# Fitting an antibody Fv around a loop tyrosine of a Hydrogenibacillus protein

A tyrosine on a loop between helices was the most distinctive residue of this site, offering a binder both an aromatic ring to pack against and a hydroxyl to hydrogen-bond with. It belonged to the target, a cytosolic protein from Hydrogenibacillus, or possibly one domain of it. Nothing was measured in a laboratory: every structure and outcome was a computed prediction.

Target sequence: MRRLETAADVRALLRRFGAIFYTGDPLGEIELMREELRELFQAGLIDRETLRAALEALRRREADLIADRDEER

Starting antibody Fv: VH: QVQLQESGAELVRPGASVKLSCKASGYNITNNYANWVKQRPGQGLEWIGNILSGDDDINYNQKFKDKATLTVDKSSNTAYIQLSSPTSEDSAVYYCTRDTTKGSYWGQGTTLTVSA VL: DIQLTQSPALMSASPGEKVTMTCSASSSVRVDYWYQQKPRSSPKPWIYLTSNLASGVPARFSGSGSGTSYSLTISSMEAEDAATYYCQQQQRYPSTFGGGTKLELK

Here is the predicted structure of the unmutated complex.
């Protein structure tokens, strides 16, 4: 899949490689997803363009989650 | 302040589908996991599943995948669990929960009674 | 599925006694939460992220553990501590709870 536009797309990608994340904290899961994406890239299982698109989608989702975290502030 | 307000107690006949609600206030439910937990009288706790609707991420305990359907209505900031074809084994208290880095929040529970 | 086994299932303690209960996992996992539940009440968050006390929890409580072995400790039993305690992991699907430890006042 060339199109990675959302965090949902990145979750689908990672699940195809058998990566399953659950911490109860969507913001913390983004960091785990970044770690897994870098591992897949280093293993040659995804290319650099895929890595860049996935990381950008996660960056945007992270910004949304941070903006929405009223109770934490 | 964060609150999870669950719908009131339900008494249903076997087979009559039922939908329980959990209204969140003080935070955006679409950006947080909503979990559902079952507790039968005198029994322990069972995790049914969760939903992160902002990411279209719905996860079920395999035991409940043919029993429960989890949804969220963004406009009302409310999570739902629908139980299909209820039997006496589905009689329990159902809790909705939200986890955070500082702990978890629990609704007050909804008692479902399935009777002949 | 990660099975959480709580031991003992039932225990009693006199006021002032140190209480320790355990939560053992079938494979390495972080036990994220402990809950206190009294009769006719919902479970109350007690400990989060293995060792942090939830708001309002007395300092006599502590949590610890890693890998497959976790514990909840009360340094000095109080009558109000009589309850059932559950552990939970939320690292692997499905999330699972221990079977509970019922703590009674002797």

HC and LC mark the binder's heavy and light chains, each numbered sequentially rather than by an antibody scheme.

In the starting model, that tyrosine, Tyr22, formed hydrogen bonds with HC Asn35, HC Asn50, HC Asp99 and LC Gln90. Farther along the target's loop, Pro26 lay against HC Tyr33 and HC Leu52. The target's helices presented Arg11, Arg15 and Arg61 to aspartates in CDR-H2. Each new design was made from, and compared with, the best so far, called the working design.

## HC p.Asn32His

HC Asn32, in CDR-H1, only grazed target Pro26 before it was swapped for histidine. The design scored below the starting Fv and was set aside. No reliable pose emerged, so it remained conjecture that the bulkier ring disturbed its binding neighbours, HC Asn31 and HC Tyr33.

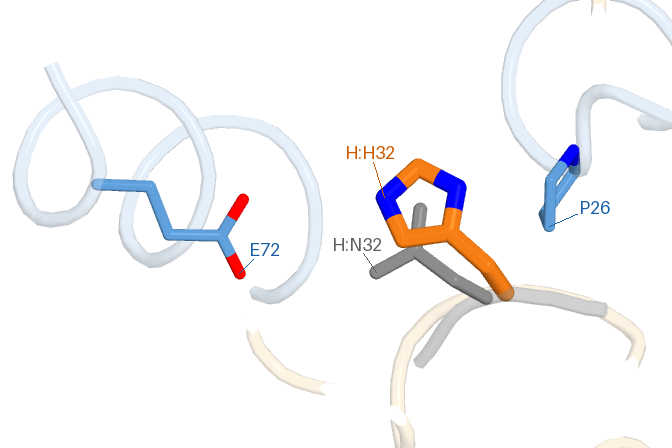
HC p.Asn32His, with the old side chain in gray, the new one in orange and target Pro26 and Glu72 in blue. Dashes in these pictures mark polar contacts in a single prediction; the description keeps to bonds found in a majority of the models.

## HC p.Asn31Arg

Arginine replaced HC Asn31, a CDR-H1 residue that hydrogen-bonded to target Arg61 and Asp68 and rested against Leu65. This design scored far below the starting Fv and could not be placed on the target with confidence. A short amide can both donate and accept hydrogen bonds, which suits a spot between opposite charges. Arginine probably overreached that spot and brought positive charge close to target Arg61.

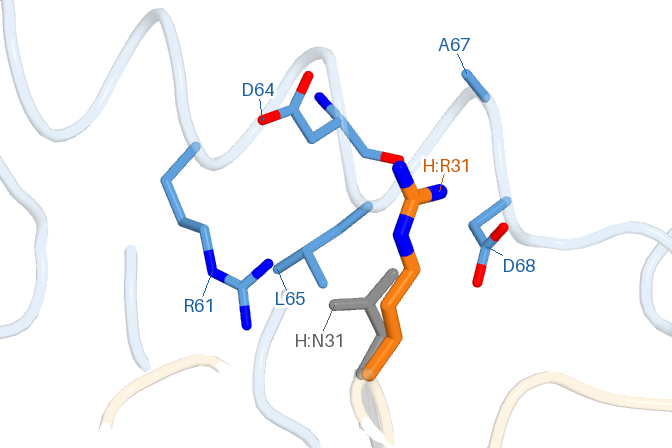
HC p.Asn31Arg laid onto the earlier design's pose, near target Arg61, Leu65 and Asp68.

## HC p.Asn31Tyr

The same asparagine, bridging target Arg61 and Asp68, was next swapped for tyrosine. The result scored far below the starting Fv, again without a dependable pose. Since tyrosine is neutral, charge alone seemed unlikely to explain this position's sensitivity; size and amide geometry probably mattered too.

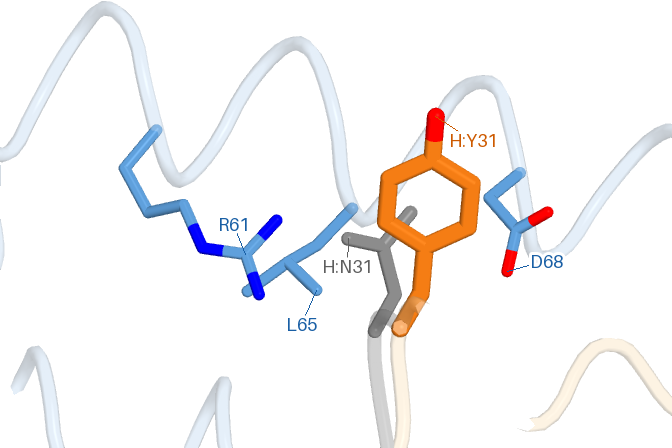
HC p.Asn31Tyr beside target Arg61, Leu65 and Asp68.

## HC p.Thr100Pro

In CDR-H3, proline took the place of HC Thr100, which had no consistent contact with the target. Scoring far above the starting Fv, this became the working design.

The proline made no lasting contact either. Elsewhere, HC Asp56 came to rest against target Ala8, while HC Asn28 lost its hydrogen bond and packing with target Asp68. These shifts did not readily explain so large a gain. Proline restricts backbone rotation, so it may have held CDR-H3 in a shape suited to the target's loop.

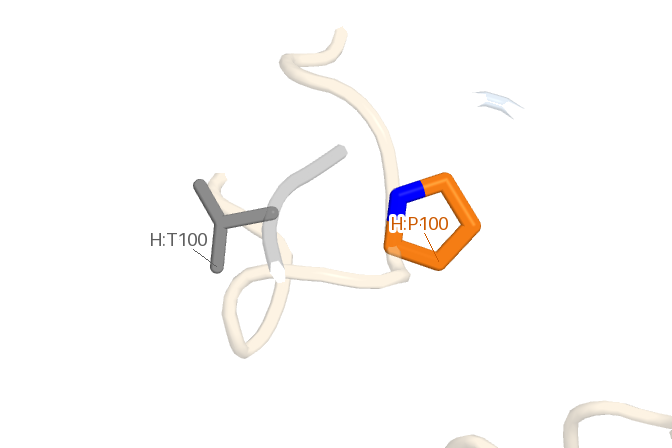
HC p.Thr100Pro, with the old binder laid onto the new pose and no target residue near enough to draw.

## HC p.Leu52Ile

HC Leu52, the CDR-H2 residue lying against target Pro26, was swapped for its isomer isoleucine. The design scored far below the working design, and its pose was uncertain. Isoleucine is similarly hydrophobic but branches closer to the backbone, which suggested that the fit against the proline ring depended on shape.

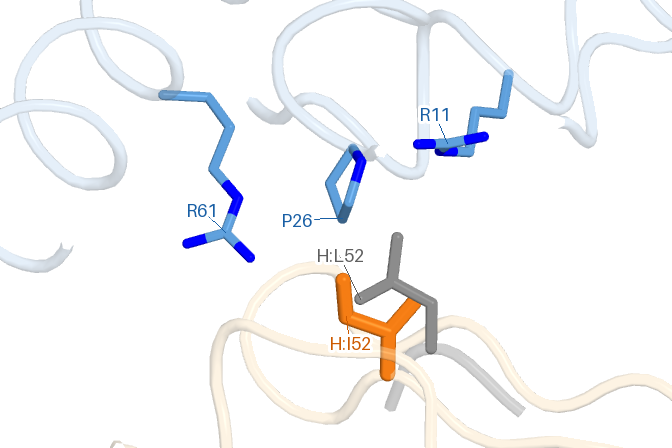
HC p.Leu52Ile with target Arg11, Pro26 and Arg61.

## HC p.Asp56Gly

This swap removed the side chain of HC Asp56, in CDR-H2, which leaned on target Ala8. With glycine there, the Fv scored far below the working design. Only a faint touch on Ala8 remained, and new packing between HC Thr101 and target Gly24 did not compensate. Beyond the lost contact, glycine may have loosened the loop between HC Asp55 and HC Asp57, both salt-bridged to target arginines.

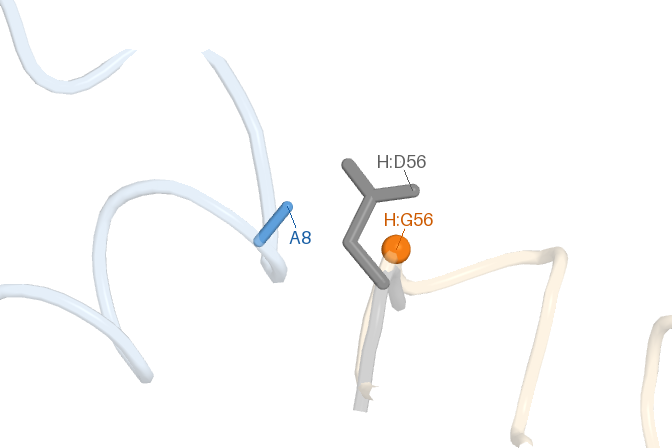
HC p.Asp56Gly next to target Ala8.

## HC p.Tyr33Phe / LC p.Gln91Leu

Phenylalanine replaced HC Tyr33 in CDR-H1, and leucine replaced LC Gln91 in CDR-L3. The tyrosine had hydrogen-bonded to target Arg11 and Glu29 and packed against Gly24, Pro26 and Glu29; the glutamine had merely brushed target Tyr22. Together the swaps scored far below the working design and gave no trustworthy pose. Loss of the hydrogen-bonding hydroxyl was a plausible cause, but neither swap was tested alone.

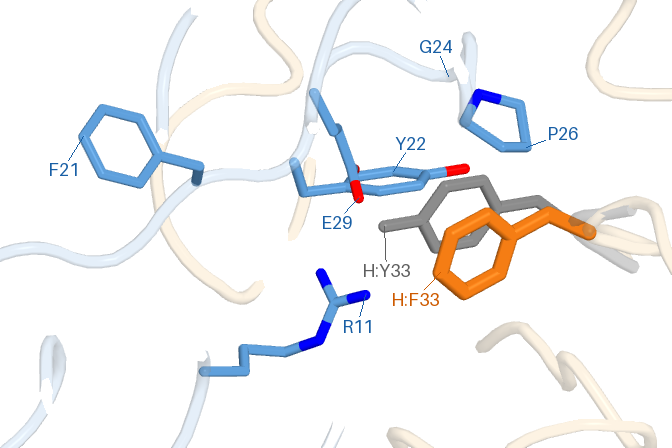
HC p.Tyr33Phe among target Arg11, Tyr22, Gly24, Pro26 and Glu29.

## HC p.Asn28Asp / HC p.Leu52Val

HC Asn28 of CDR-H1, by now only skimming target Asp68, became aspartate, while HC Leu52, against target Pro26, became valine. The pair scored far below the working design, leaving the binding geometry unresolved. The new carboxylate might have repelled Asp68, or valine, shorter than leucine and branched like isoleucine, might have fitted Pro26 poorly. Their effects could not be separated.

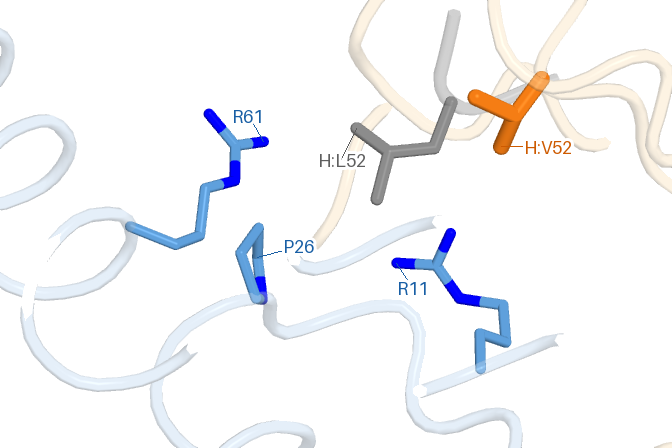
HC p.Leu52Val with target Arg11, Pro26 and Arg61.

## LC p.Gln91Gly

LC Gln91, in marginal contact with target Tyr22, was swapped for glycine. This design scored above the working design and replaced it, carrying HC Pro100 along. Glycine touched Tyr22 just as lightly, so direct contact offered no explanation. Extra room or backbone freedom may have helped CDR-L3 settle around the tyrosine.

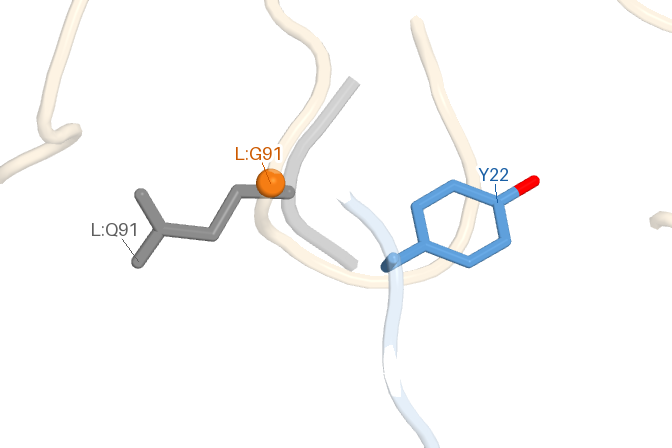
LC p.Gln91Gly near target Tyr22.

## HC p.Asp57Gln

Glutamine was put in place of HC Asp57 in CDR-H2. The aspartate had packed against target Arg11 and formed salt bridges with Arg11 and Arg15, but also lay near the like-charged Glu29. The design scored about level with the working design, and the aspartate was kept.

Glutamine preserved the packing against Arg11 and hydrogen-bonded to Arg15, while HC Asn59 lost its own hydrogen bond to Arg15. Relief from charge repulsion may have roughly offset the interactions given up.

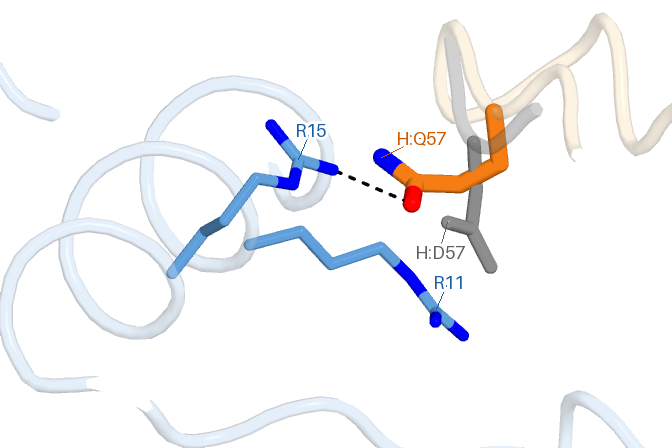
HC p.Asp57Gln with target Arg11 and Arg15.

## HC p.Asn31Leu / HC p.Arg98Asn

Leucine replaced HC Asn31, which hydrogen-bonded to target Arg61 and Asp68 and lay against Leu65 and Asp68. In CDR-H3, asparagine replaced HC Arg98, the salt-bridge partner of target Glu72. The combination scored far below the working design and yielded no convincing pose. Both swaps removed polar partners for the same target helix, so either or both could have been responsible.

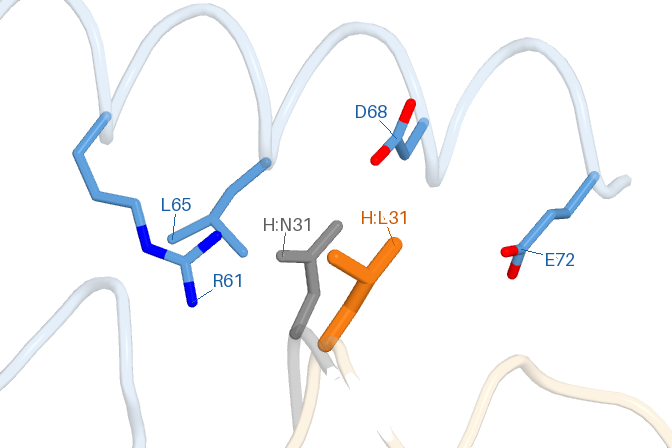
HC p.Asn31Leu alongside target Arg61, Leu65, Asp68 and Glu72.

## HC p.Leu52Phe

Here HC Leu52, still resting on target Pro26, was swapped for phenylalanine. The aromatic version scored far below the working design. Its ring kept the contact with Pro26 and also packed against target Arg11, so lost packing did not explain the drop. It may have crowded an arginine already engaged by HC Tyr33 and the CDR-H2 aspartates, again pointing to a need for leucine's shape.

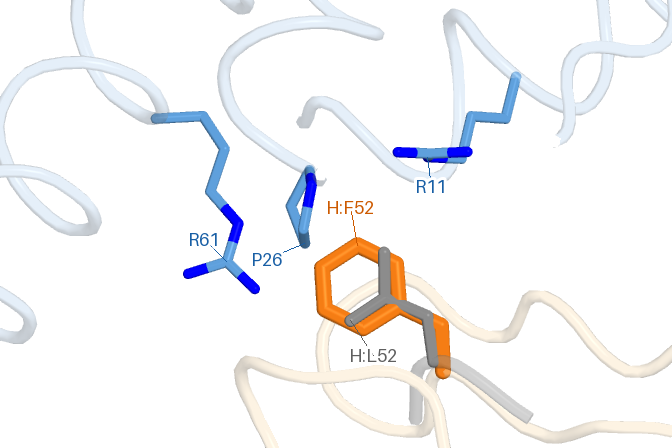
HC p.Leu52Phe with target Arg11, Pro26 and Arg61.

## HC p.Gly103Thr / LC p.Gln90Leu

HC Gly103, a CDR-H3 residue without persistent target contact, became threonine. LC Gln90 of CDR-L3, which at this stage packed against target Tyr22 without its initial hydrogen bond, became leucine. The design scored above the working design, and both swaps were carried forward.

The threonine found no regular partner on the target, whereas the leucine lay against both Tyr22 and Thr23. HC Tyr33 regained its packing with Tyr22, and HC Asp99 both packed against it and recovered a hydrogen bond to it. HC Asp57 no longer sat close to target Glu29. A nonpolar neighbour may have suited the tyrosine ring, but threonine could also have steadied CDR-H3, so the gain could be assigned only to the pair.

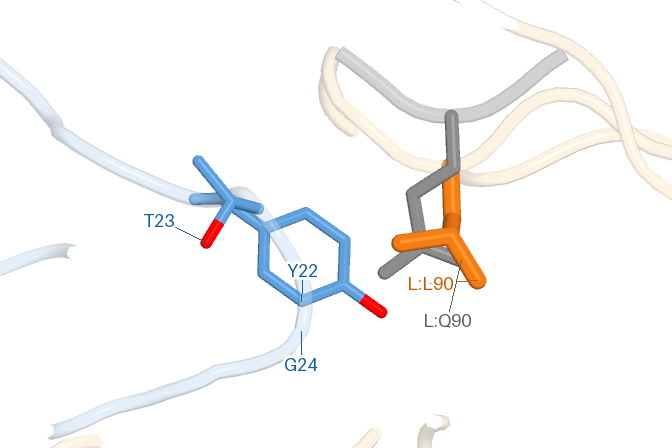
LC p.Gln90Leu beside target Tyr22, Thr23 and Gly24.

## LC p.Gly91Ala

Alanine added a methyl group to LC Gly91, which scarcely reached target Tyr22. This design scored below the working design, so glycine stayed. The contact with Tyr22 remained faint and did not account for the difference. Glycine had now outscored both glutamine and alanine, consistent with a turn that fitted best without a side chain.

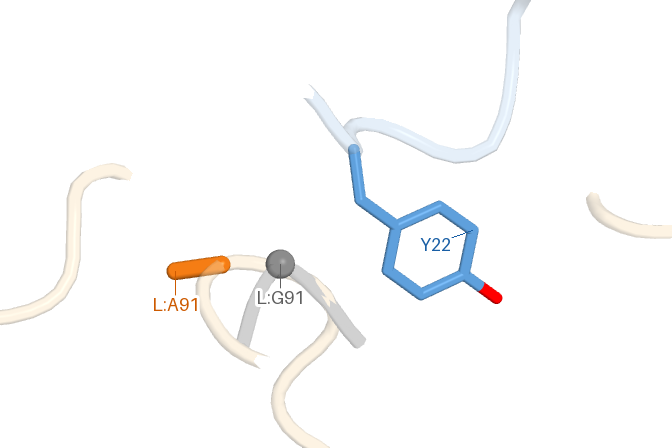
LC p.Gly91Ala near target Tyr22.

## HC p.Asn31Arg / HC p.Gly54Ala

HC Asn31, still engaging target Arg61, Leu65 and Asp68, was swapped for arginine, and HC Gly54 of CDR-H2, just brushing target Arg61, for alanine. The result scored far below the working design, with no secure pose. The arginine swap had been costly alone in the starting Fv, making it the likelier cause, while alanine's effect remained unknown.

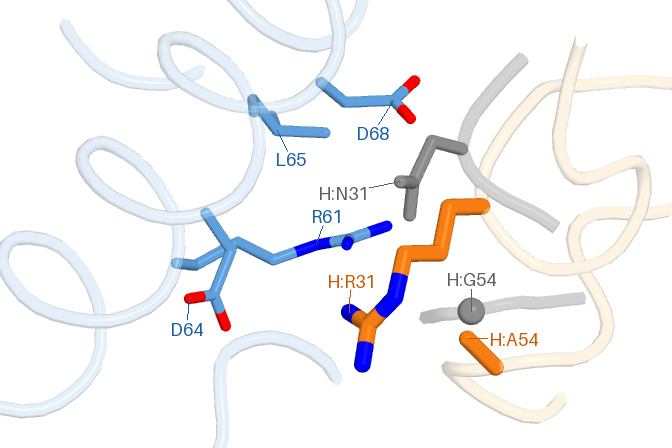
HC p.Asn31Arg / HC p.Gly54Ala laid onto the earlier design's pose, with target Arg61, Asp64, Leu65 and Asp68.

## The final design

The best design overall carried HC p.Thr100Pro / HC p.Gly103Thr / LC p.Gln90Leu / LC p.Gln91Gly. It scored far above the starting Fv, and its interface was predicted with confidence.

Final sequence: VH: QVQLQESGAELVRPGASVKLSCKASGYNITNNYANWVKQRPGQGLEWIGNILSGDDDINYNQKFKDKATLTVDKSSNTAYIQLSSPTSEDSAVYYCTRDPTKTSYWGQGTTLTVSA VL: DIQLTQSPALMSASPGEKVTMTCSASSSVRVDYWYQQKPRSSPKPWIYLTSNLASGVPARFSGSGSGTSYSLTISSMEAEDAATYYCQQLGRYPSTFGGGTKLELK

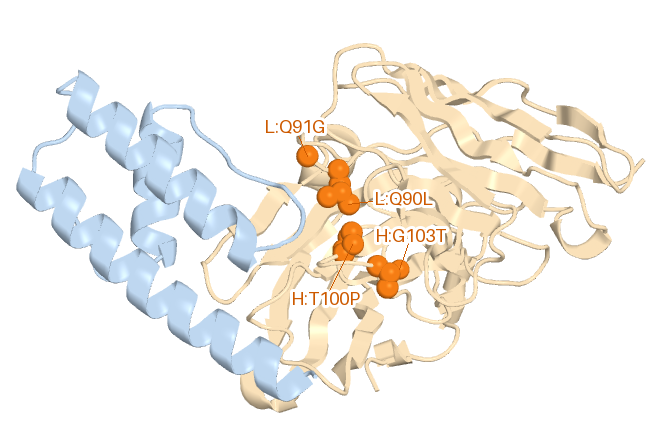
The whole final complex, with the target in pale blue, the binder in pale orange and side chains that differ from the start as orange spheres.

## What this target wanted from a binder

The predictions favoured a partly polar, partly nonpolar pocket for target Tyr22, with hydrogen bonds from HC Asn50 and HC Asp99 and packing from HC Tyr33, LC Leu90 and LC Tyr93. Beside it, they favoured the small amide of HC Asn31 between target Arg61 and Asp68, and the particular shape of HC Leu52 against target Pro26. The hydroxyl of HC Tyr33 probably mattered as well.

Around the edge, the best model paired HC Asp55 and HC Asp57 with the target's arginines and HC Arg98 with target Glu72, although neutral glutamine served about equally at HC position 57. The gains traceable to single swaps, HC Pro100 and LC Gly91, came at residues with little or no target contact, probably through loop shape.

The predictions argued against large side chains at HC positions 31 and 32, isoleucine or phenylalanine at HC position 52, glycine at HC position 56, and even a methyl side chain at LC position 91.